Client: The target is a bacterial polymerase nucleotidyl transferase domain-containing protein: MAQIDPSVIKKASTALRVVSRLASVDGAYLFGSQVEGMSDPWSDIDLAVFVEDFEKWNLRDWVRASVEVQKEAGDDVEVHFFPATALRERDPAGFAAWILTHGVDMRVVANCALSS

The starting nanobody, numbered sequentially, is: QVQLVESGGGVVQTGDSLMLSCTVSGHTYRIYLMGWFRQTPRKQREFVAAISAISDMPIYGNSVKGRFTVSRDNAKNMVYLRMNSLKPEDTAVYFCAVSSRFSLLLLALGKLDYWGQGTQVTVSS

Folding the sequences together gives this model.
């Protein structure tokens, strides 16, 4: 099991808080190089965020959200928005199902990091 | 090399529907975003619609929201744009584009990695 740098968890938690102020978030998972144990200080942080009603937002709204994440969490955090239904309707051929299987649940690691 | 080929353009009447297709072939890296842009001779290229290859989340430009639908077929490496209730102001060359990086800012700026040659859509009054 890969160990995740506490600074990565802190940045991802900040990004999650930013998105949560702007949208209803049903889940969030780290994936990519940070989960696969191939990260270095220059690696991007890939965060999947499962949001309700995201289709009601236009590109301007999502760009604004991305800029706010950049301002508070850093430009090395890449937030990937998923429909919240992907948490419940796990299409086994979909990448969301892969993330839910192989990714790291932010509620687990953020709670652990916050309580420590 | 990634190559993109658009098809489905043509001349239609106001109120008609049209579906554009884009075939994506060749790969060097994972594709994260697939989108459609349009260009008229006198205006900057305008964002039309995009879809995340990661989440299948569709994103629409304000002028087409509710009328256009973007979708993709991952098995066939295709992205589609269904255009309903077409208006004369939808007349443009439509370009398919893809990116190996998920950046909504670059999407908004029209700075995607790979571009097709475009297909003409003309909507007559």
């Amino acid at each position: 099991m890969a160990q995740i740098d506490p600074s990565v968890i802190k940045k991802a938690s900040t990004a999650l808080r930013v998105v949560s102020r702007l949208a209803s978030v049903d889940g969030a998972y780290l994936f990519g190089s940070q989960v696969e144990g191939m990260s270095d200080p220059w690696s991007d942080i890939d965060l999947a965020v499962f949001v309700e009603d995201f289709e009601k937002w236009n590109l301007r709204d999502w760009v604004r959200a991305s800029v706010e994440v950049q301002k508070e969490a850093g430009d090395d955090v890449e937030v990937h928005f998923f429909p919240a239904t992907a948490l419940r309707e796990r299409d086994p051929a979909g990448f969301a199902a892969w993330i839910l299987t192989h990714g790291v649940d932010m509620r687990v690691v953020a709670n652990c990091a916050l309580s420590s | 090399q990634v190559q993109l080929v658009e098809s489905g353009g043509g001349v239609v009447q106001t109120g008609d529907s049209l579906m554009l297709s884009c075939t994506v072939s060749g790969h060097t890296y994972r594709i994260y975003l697939m989108g459609w842009f349009r260009q008229t001779p006198r205006k900057q290229r305008e964002f039309v619609a995009a879809i995340s290859a990661i989440s299948d989340m569709p994103i629409y430009g304000n002028s087409v929201k509710g009328r256009f639908t973007v979708s993709r077929d991952n098995a066939k490496n295709m992205v589609y744009l269904r255009m309903n209730s077409l208006k004369p102001e939808d007349t443009a060359v439509y370009f398919c584009a893809v990116s190996s990086r998920f950046s909504l800012l670059l999407l908004a700026l029209g700075k995607l990695d790979y571009w097709g040659q475009g297909t003409q859509v003309t909507v007559s009054s």

Consultant: Every structure and binding outcome here is a computational prediction, not a measurement.

Client: What does S103N in CDR3 do?

Consultant: It is predicted to be harmless but brings no gain. Neither serine nor asparagine keeps steady contact with the target, so the parent sequence stays.

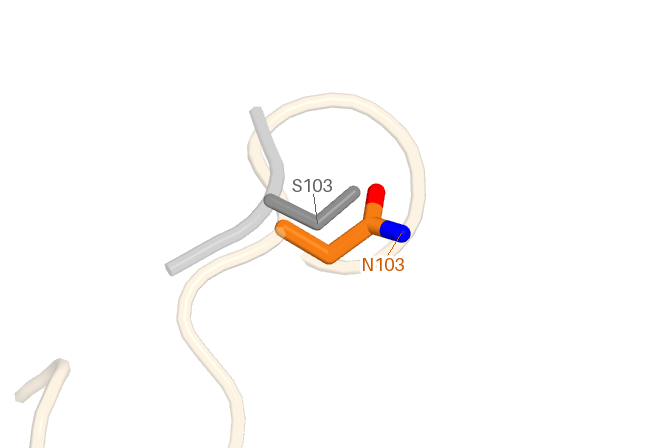
S103N, with the old side chain gray and the new one orange; target residues, blue in other close-ups, are too distant to appear. Here and below, any dashes link polar atoms that lie close in one sampled model; a bond that most other predictions lack is treated as absent in the text.

Client: And L104V, next door?

Consultant: Predicted binding is weaker. Leu104 rests against the target's Trp62, Val63 and Phe81, while the valine design has no reliable pose. In this setting, the shorter side chain may fill that greasy patch less well.

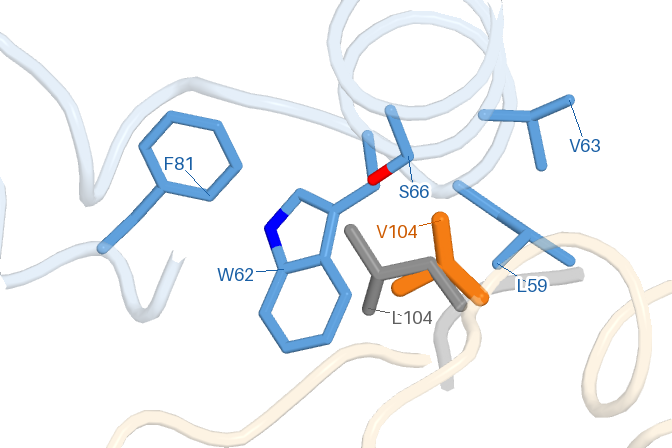
L104V beside target Trp62, Val63 and Phe81.

Client: How about F102Y with L105G in CDR3?

Consultant: The pair underperforms in silico. Phe102 lies against target Val79 and His80, and Leu105 grazes target Val63. The new placement is uncertain, and either the added hydroxyl or the flexible glycine could be responsible.

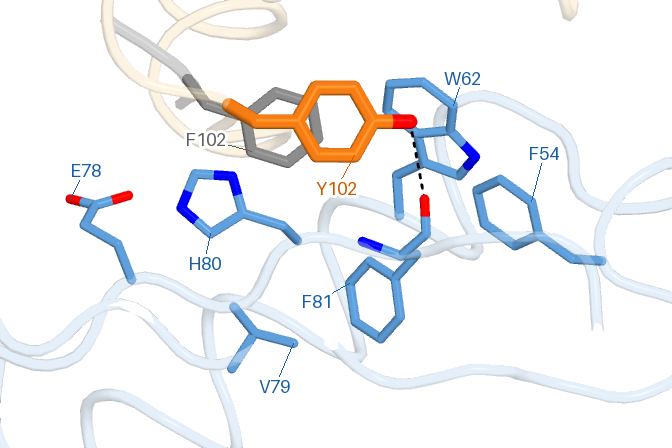
F102Y near target Glu78, Val79 and His80.

Client: What about Y32K in CDR1?

Consultant: Predicted binding is much stronger. Tyr32 leans on the target's His80, whereas lysine forms a salt bridge with its Glu78. A positive charge appears to suit this acidic spot, and Lys32 enters the parent sequence.

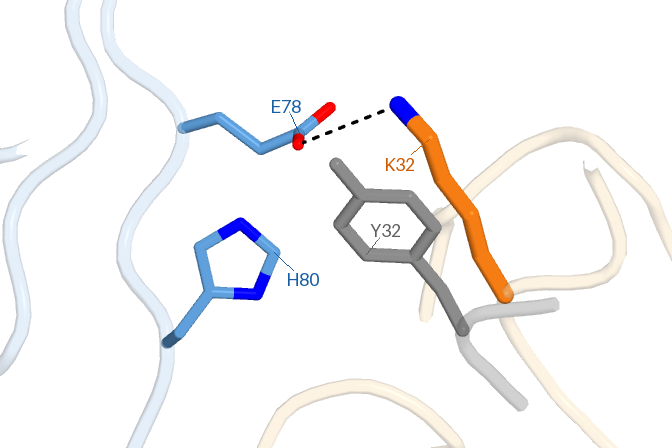
Y32K with target Glu78 and His80.

Client: Suppose CDR3 takes L105Y and L107F.

Consultant: That is predicted to be very harmful. The leucines touch target Val63 and Leu59 respectively, and their replacements yield no dependable pose. Rigid rings may crowd this helical surface, though neither change is tested alone.

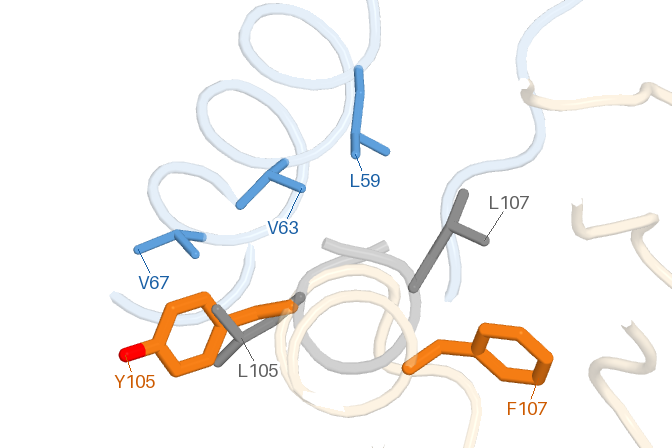
L105Y and L107F near target Leu59, Val63 and Val67.

Client: And I59V in CDR2, together with L107I?

Consultant: This design underperforms badly in silico. The binder's Ile59 contacts target Leu59 and Trp62, and its Leu107 also meets target Leu59. Both changes are chemically mild, and with no trustworthy pose, the contacts cannot explain so large a drop.

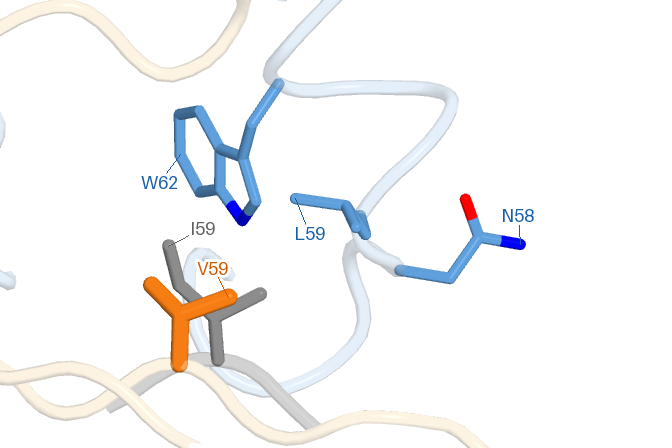
I59V beside target Asn58, Leu59 and Trp62.

Client: What happens with S55D in CDR2 plus F102V?

Consultant: Predicted binding is far weaker. Ser55 hydrogen-bonds to the backbone of target Phe81 and touches Phe82, while Phe102 covers target Glu78 and His80. The variant cannot be placed reliably, and either change might be the cause.

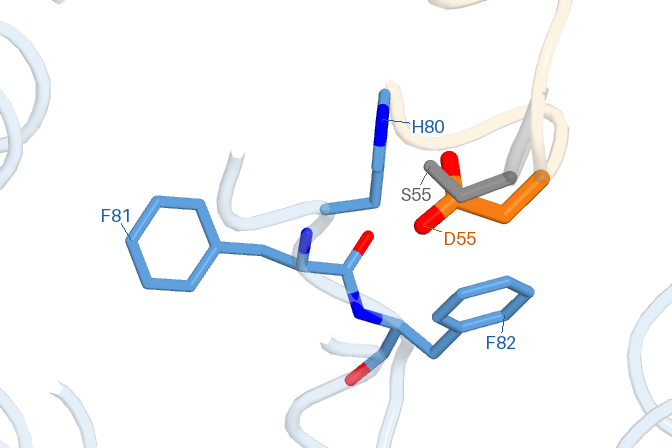
S55D laid onto the earlier design's pose, near target His80, Phe81 and Phe82.

Client: And S55D alone?

Consultant: It too is predicted to be very harmful, again without a settled pose, so it could account for the previous drop. Aspartate cannot donate a hydrogen bond as serine's hydroxyl does, and it would put a charge beside the target's aromatic rings.

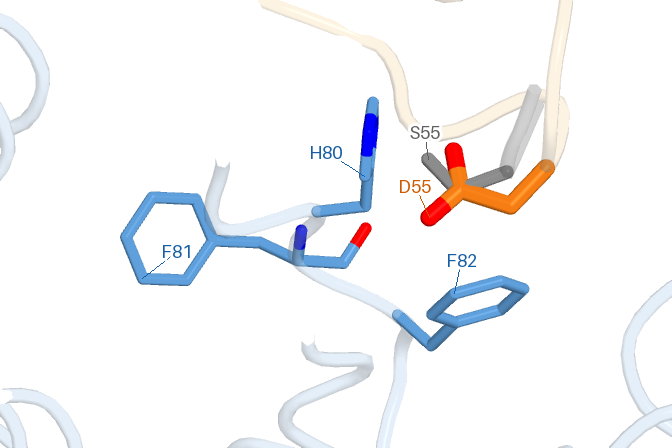
S55D alone, laid onto the earlier pose beside target Phe81 and Phe82.

Client: How does M57F in CDR2 fare?

Consultant: It underperforms by a wide margin in silico. Met57 nestles against target Phe54, Trp62 and Phe81, but phenylalanine meets Phe82 and Pro83 instead. The binder's Leu104 picks up target Ser66, while Ser55 and Lys65 lose their hydrogen bonds to the target backbone and Leu105 leaves target Val63. The ring seems too bulky for the original site.

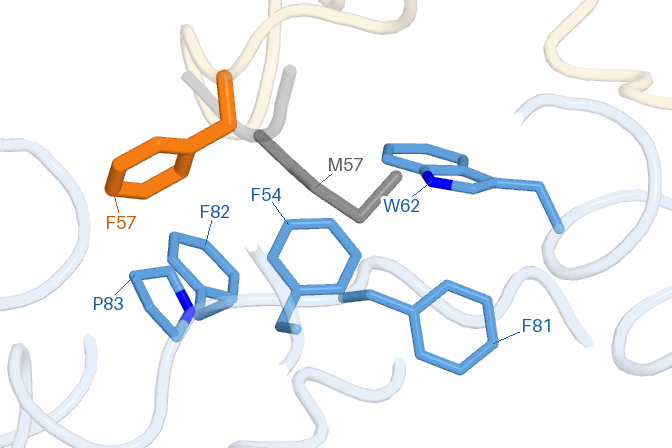
M57F among target Phe54, Trp62, Phe81, Phe82 and Pro83.

Client: What of I59S with L104I?

Consultant: Predicted binding is weaker. The binder's Ser59 still touches target Trp62, but trades packing against target Leu59 for a hydrogen bond to its backbone. Ile104 keeps target Trp62 and Val63 and adds Ser66, while Met57 slips off target Trp62 and Phe81. Lost hydrophobic packing may be the cost, but the two changes cannot be separated.

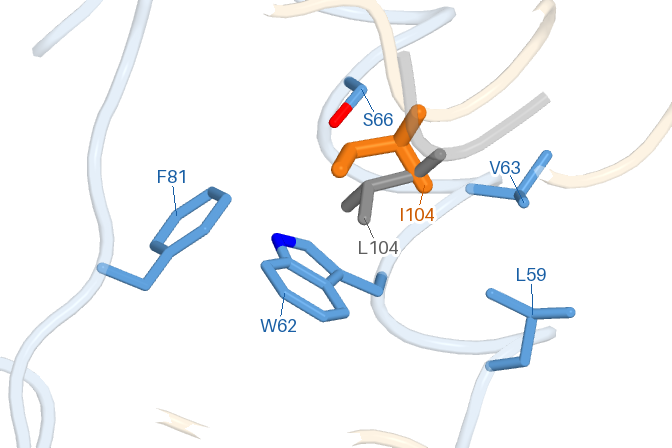
L104I near target Trp62, Val63 and Ser66.

Client: And L105I with A108I in CDR3?

Consultant: Together they are predicted to be helpful, and both join the parent sequence. Residue 105 shifts from target Val63 to Ser66, Val67 and Gln70, while Ile108 keeps alanine's contact with target Leu59 and adds Val63. The branched side chains plausibly cover more of the helix. Elsewhere, Lys32 gains a salt bridge to target Asp46 and Phe102 a backbone hydrogen bond to target Glu78, though some other contacts fade.

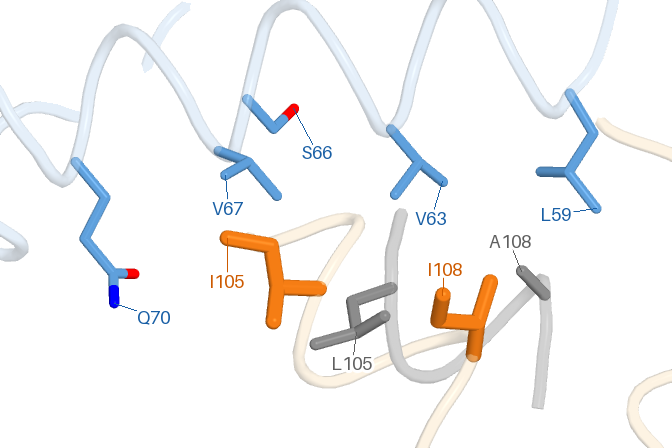
L105I and A108I along target Leu59, Val63, Ser66, Val67 and Gln70.

Client: What does R101I in CDR3 do?

Consultant: Predicted binding is much weaker, with no clear pose. Arg101 only brushes target Asp44 and Glu78, so direct contact explains little. Its charge may complement these acids from a distance, or it may support the loop's shape.

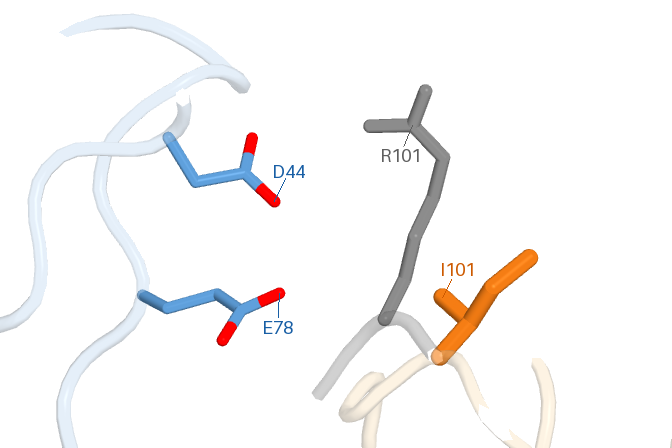
R101I near target Asp44 and Glu78.

Client: How about I54M in CDR2?

Consultant: That change is predicted to be very harmful. The binder's Ile54 sits among target Phe31, His80 and Phe95, and the methionine design finds no convincing placement. This aromatic cluster may prefer a compact, branched side chain to a long, flexible one.

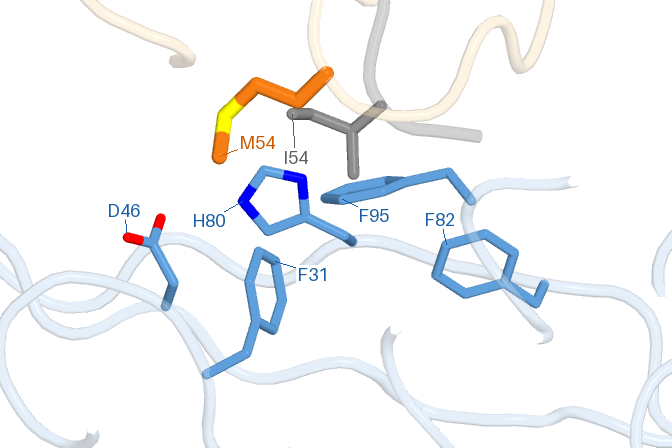
I54M among target Phe31, His80 and Phe95.

Client: And M57L combined with L104I?

Consultant: This design outperforms the parent sequence in silico and replaces it. Leu57 retains target Phe54 but gives up Trp62. Ile104 holds target Trp62 and adds Val63, and Phe102 now reaches that tryptophan too. Packing around the helix may improve, though neither change can take sole credit.

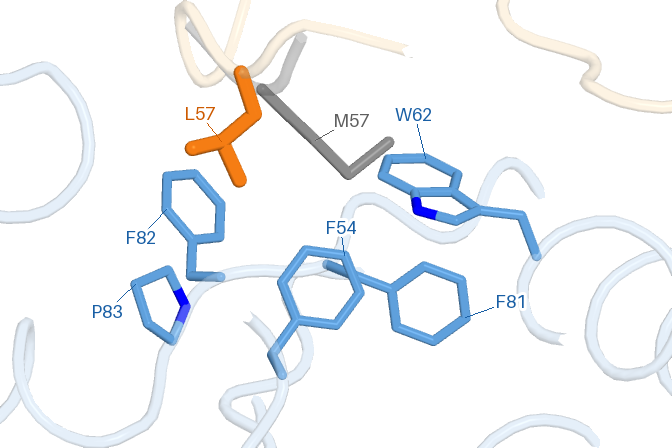
M57L near target Phe54, Trp62 and Phe81.

Client: What about I104V with I108L?

Consultant: The pair is predicted to be harmless, with no advantage, and is not kept. Val104 still meets target Trp62 and Val63, and Leu108 target Leu59 and Val63, although the binder's Phe47 loses target Leu59 and Phe102 loses target Val79. Valine's earlier penalty at 104 therefore seems to depend on its surroundings.

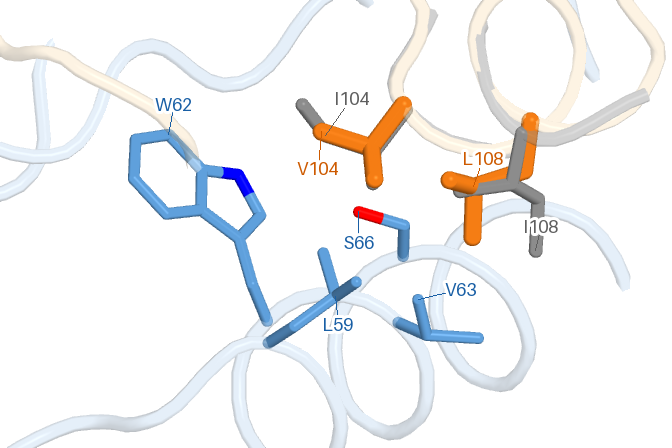
I104V and I108L against target Leu59, Trp62 and Val63.

Client: What does S103N do in this parent sequence?

Consultant: Predicted binding is essentially unchanged. Serine has no lasting contact and asparagine only skims target Gln70, so Ser103 stays.

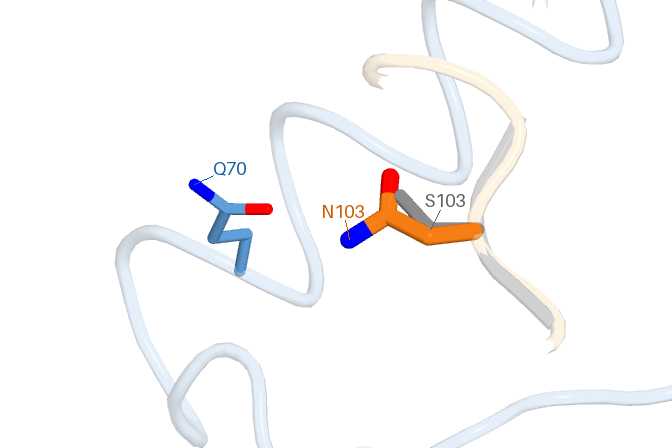
S103N near target Gln70.

Client: And L57A?

Consultant: It is predicted to be helpful and is carried forward. Leucine touches target Phe54, yet the smaller alanine reaches both Phe54 and Trp62. The binder's Ser55 and Lys65 hydrogen-bond to the backbones of target Phe81 and Trp57 respectively, and Ile104 adds target Ser66. Less bulk probably lets CDR2 settle closer, consistent with phenylalanine's poor showing here.

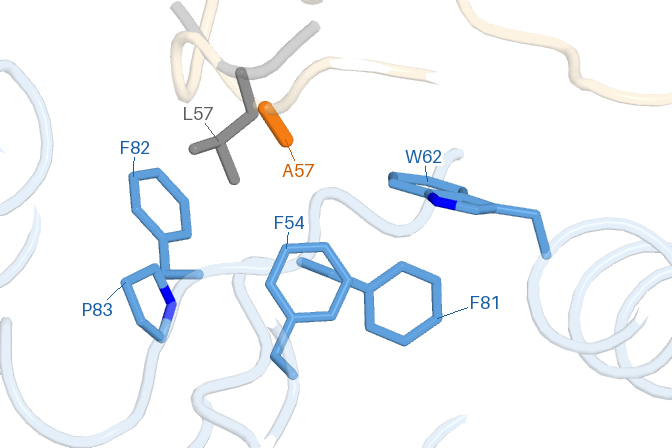
L57A beside target Phe54, Trp62 and Phe81.

Client: What happens with S55G?

Consultant: It underperforms sharply in silico, leaving the pose unresolved. Glycine lacks the side chain with which Ser55 touches target Phe82 and can hydrogen-bond to the Phe81 backbone. Since aspartate also fares badly, a small, neutral hydroxyl seems important here.

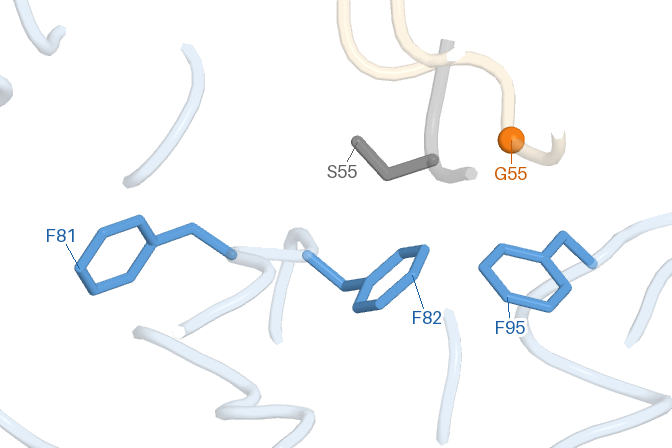
S55G near target Phe81, Phe82 and Phe95.

Client: Which design is best overall?

Consultant: The one carrying Y32K, M57A, L104I, L105I and A108I, with a confidently modelled interface and much stronger predicted binding than the start: QVQLVESGGGVVQTGDSLMLSCTVSGHTYRIKLMGWFRQTPRKQREFVAAISAISDAPIYGNSVKGRFTVSRDNAKNMVYLRMNSLKPEDTAVYFCAVSSRFSIILLILGKLDYWGQGTQVTVSS

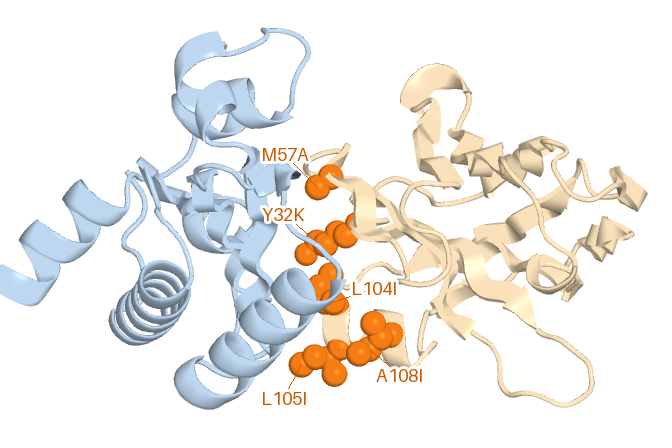
The final complex, with the target pale blue, the binder pale orange and side chains that differ from the start as orange spheres.

Client: So what does this target want from a binder?

Consultant: The predictions favor positive charge beside its acidic patch and closely fitted hydrophobic side chains elsewhere. Lysine at binder position 32 pairs with target Asp44, Asp46 and Glu78, and Arg101 is worth keeping nearby.

In CDR2, they favor Ile54 against the target's aromatic cluster, Ser55 bonded to the target's Phe81 backbone, a small residue at 57, and Ile59 against target Trp62. In CDR3, Phe102 spans target Trp62 and Glu78 to His80, while aliphatic residues at 104, 105 and 108, here all isoleucine, line the target helix from Trp62 to Gln70. Position 103 accepts serine or asparagine.

The predictions argue against replacing Ser55 or Arg101, and against methionine at 54 or a bulky ring at 57. Rings at 105 and 107, smaller residues at 59 and substitutes for Phe102 also look unfavorable, though that evidence comes only from paired changes.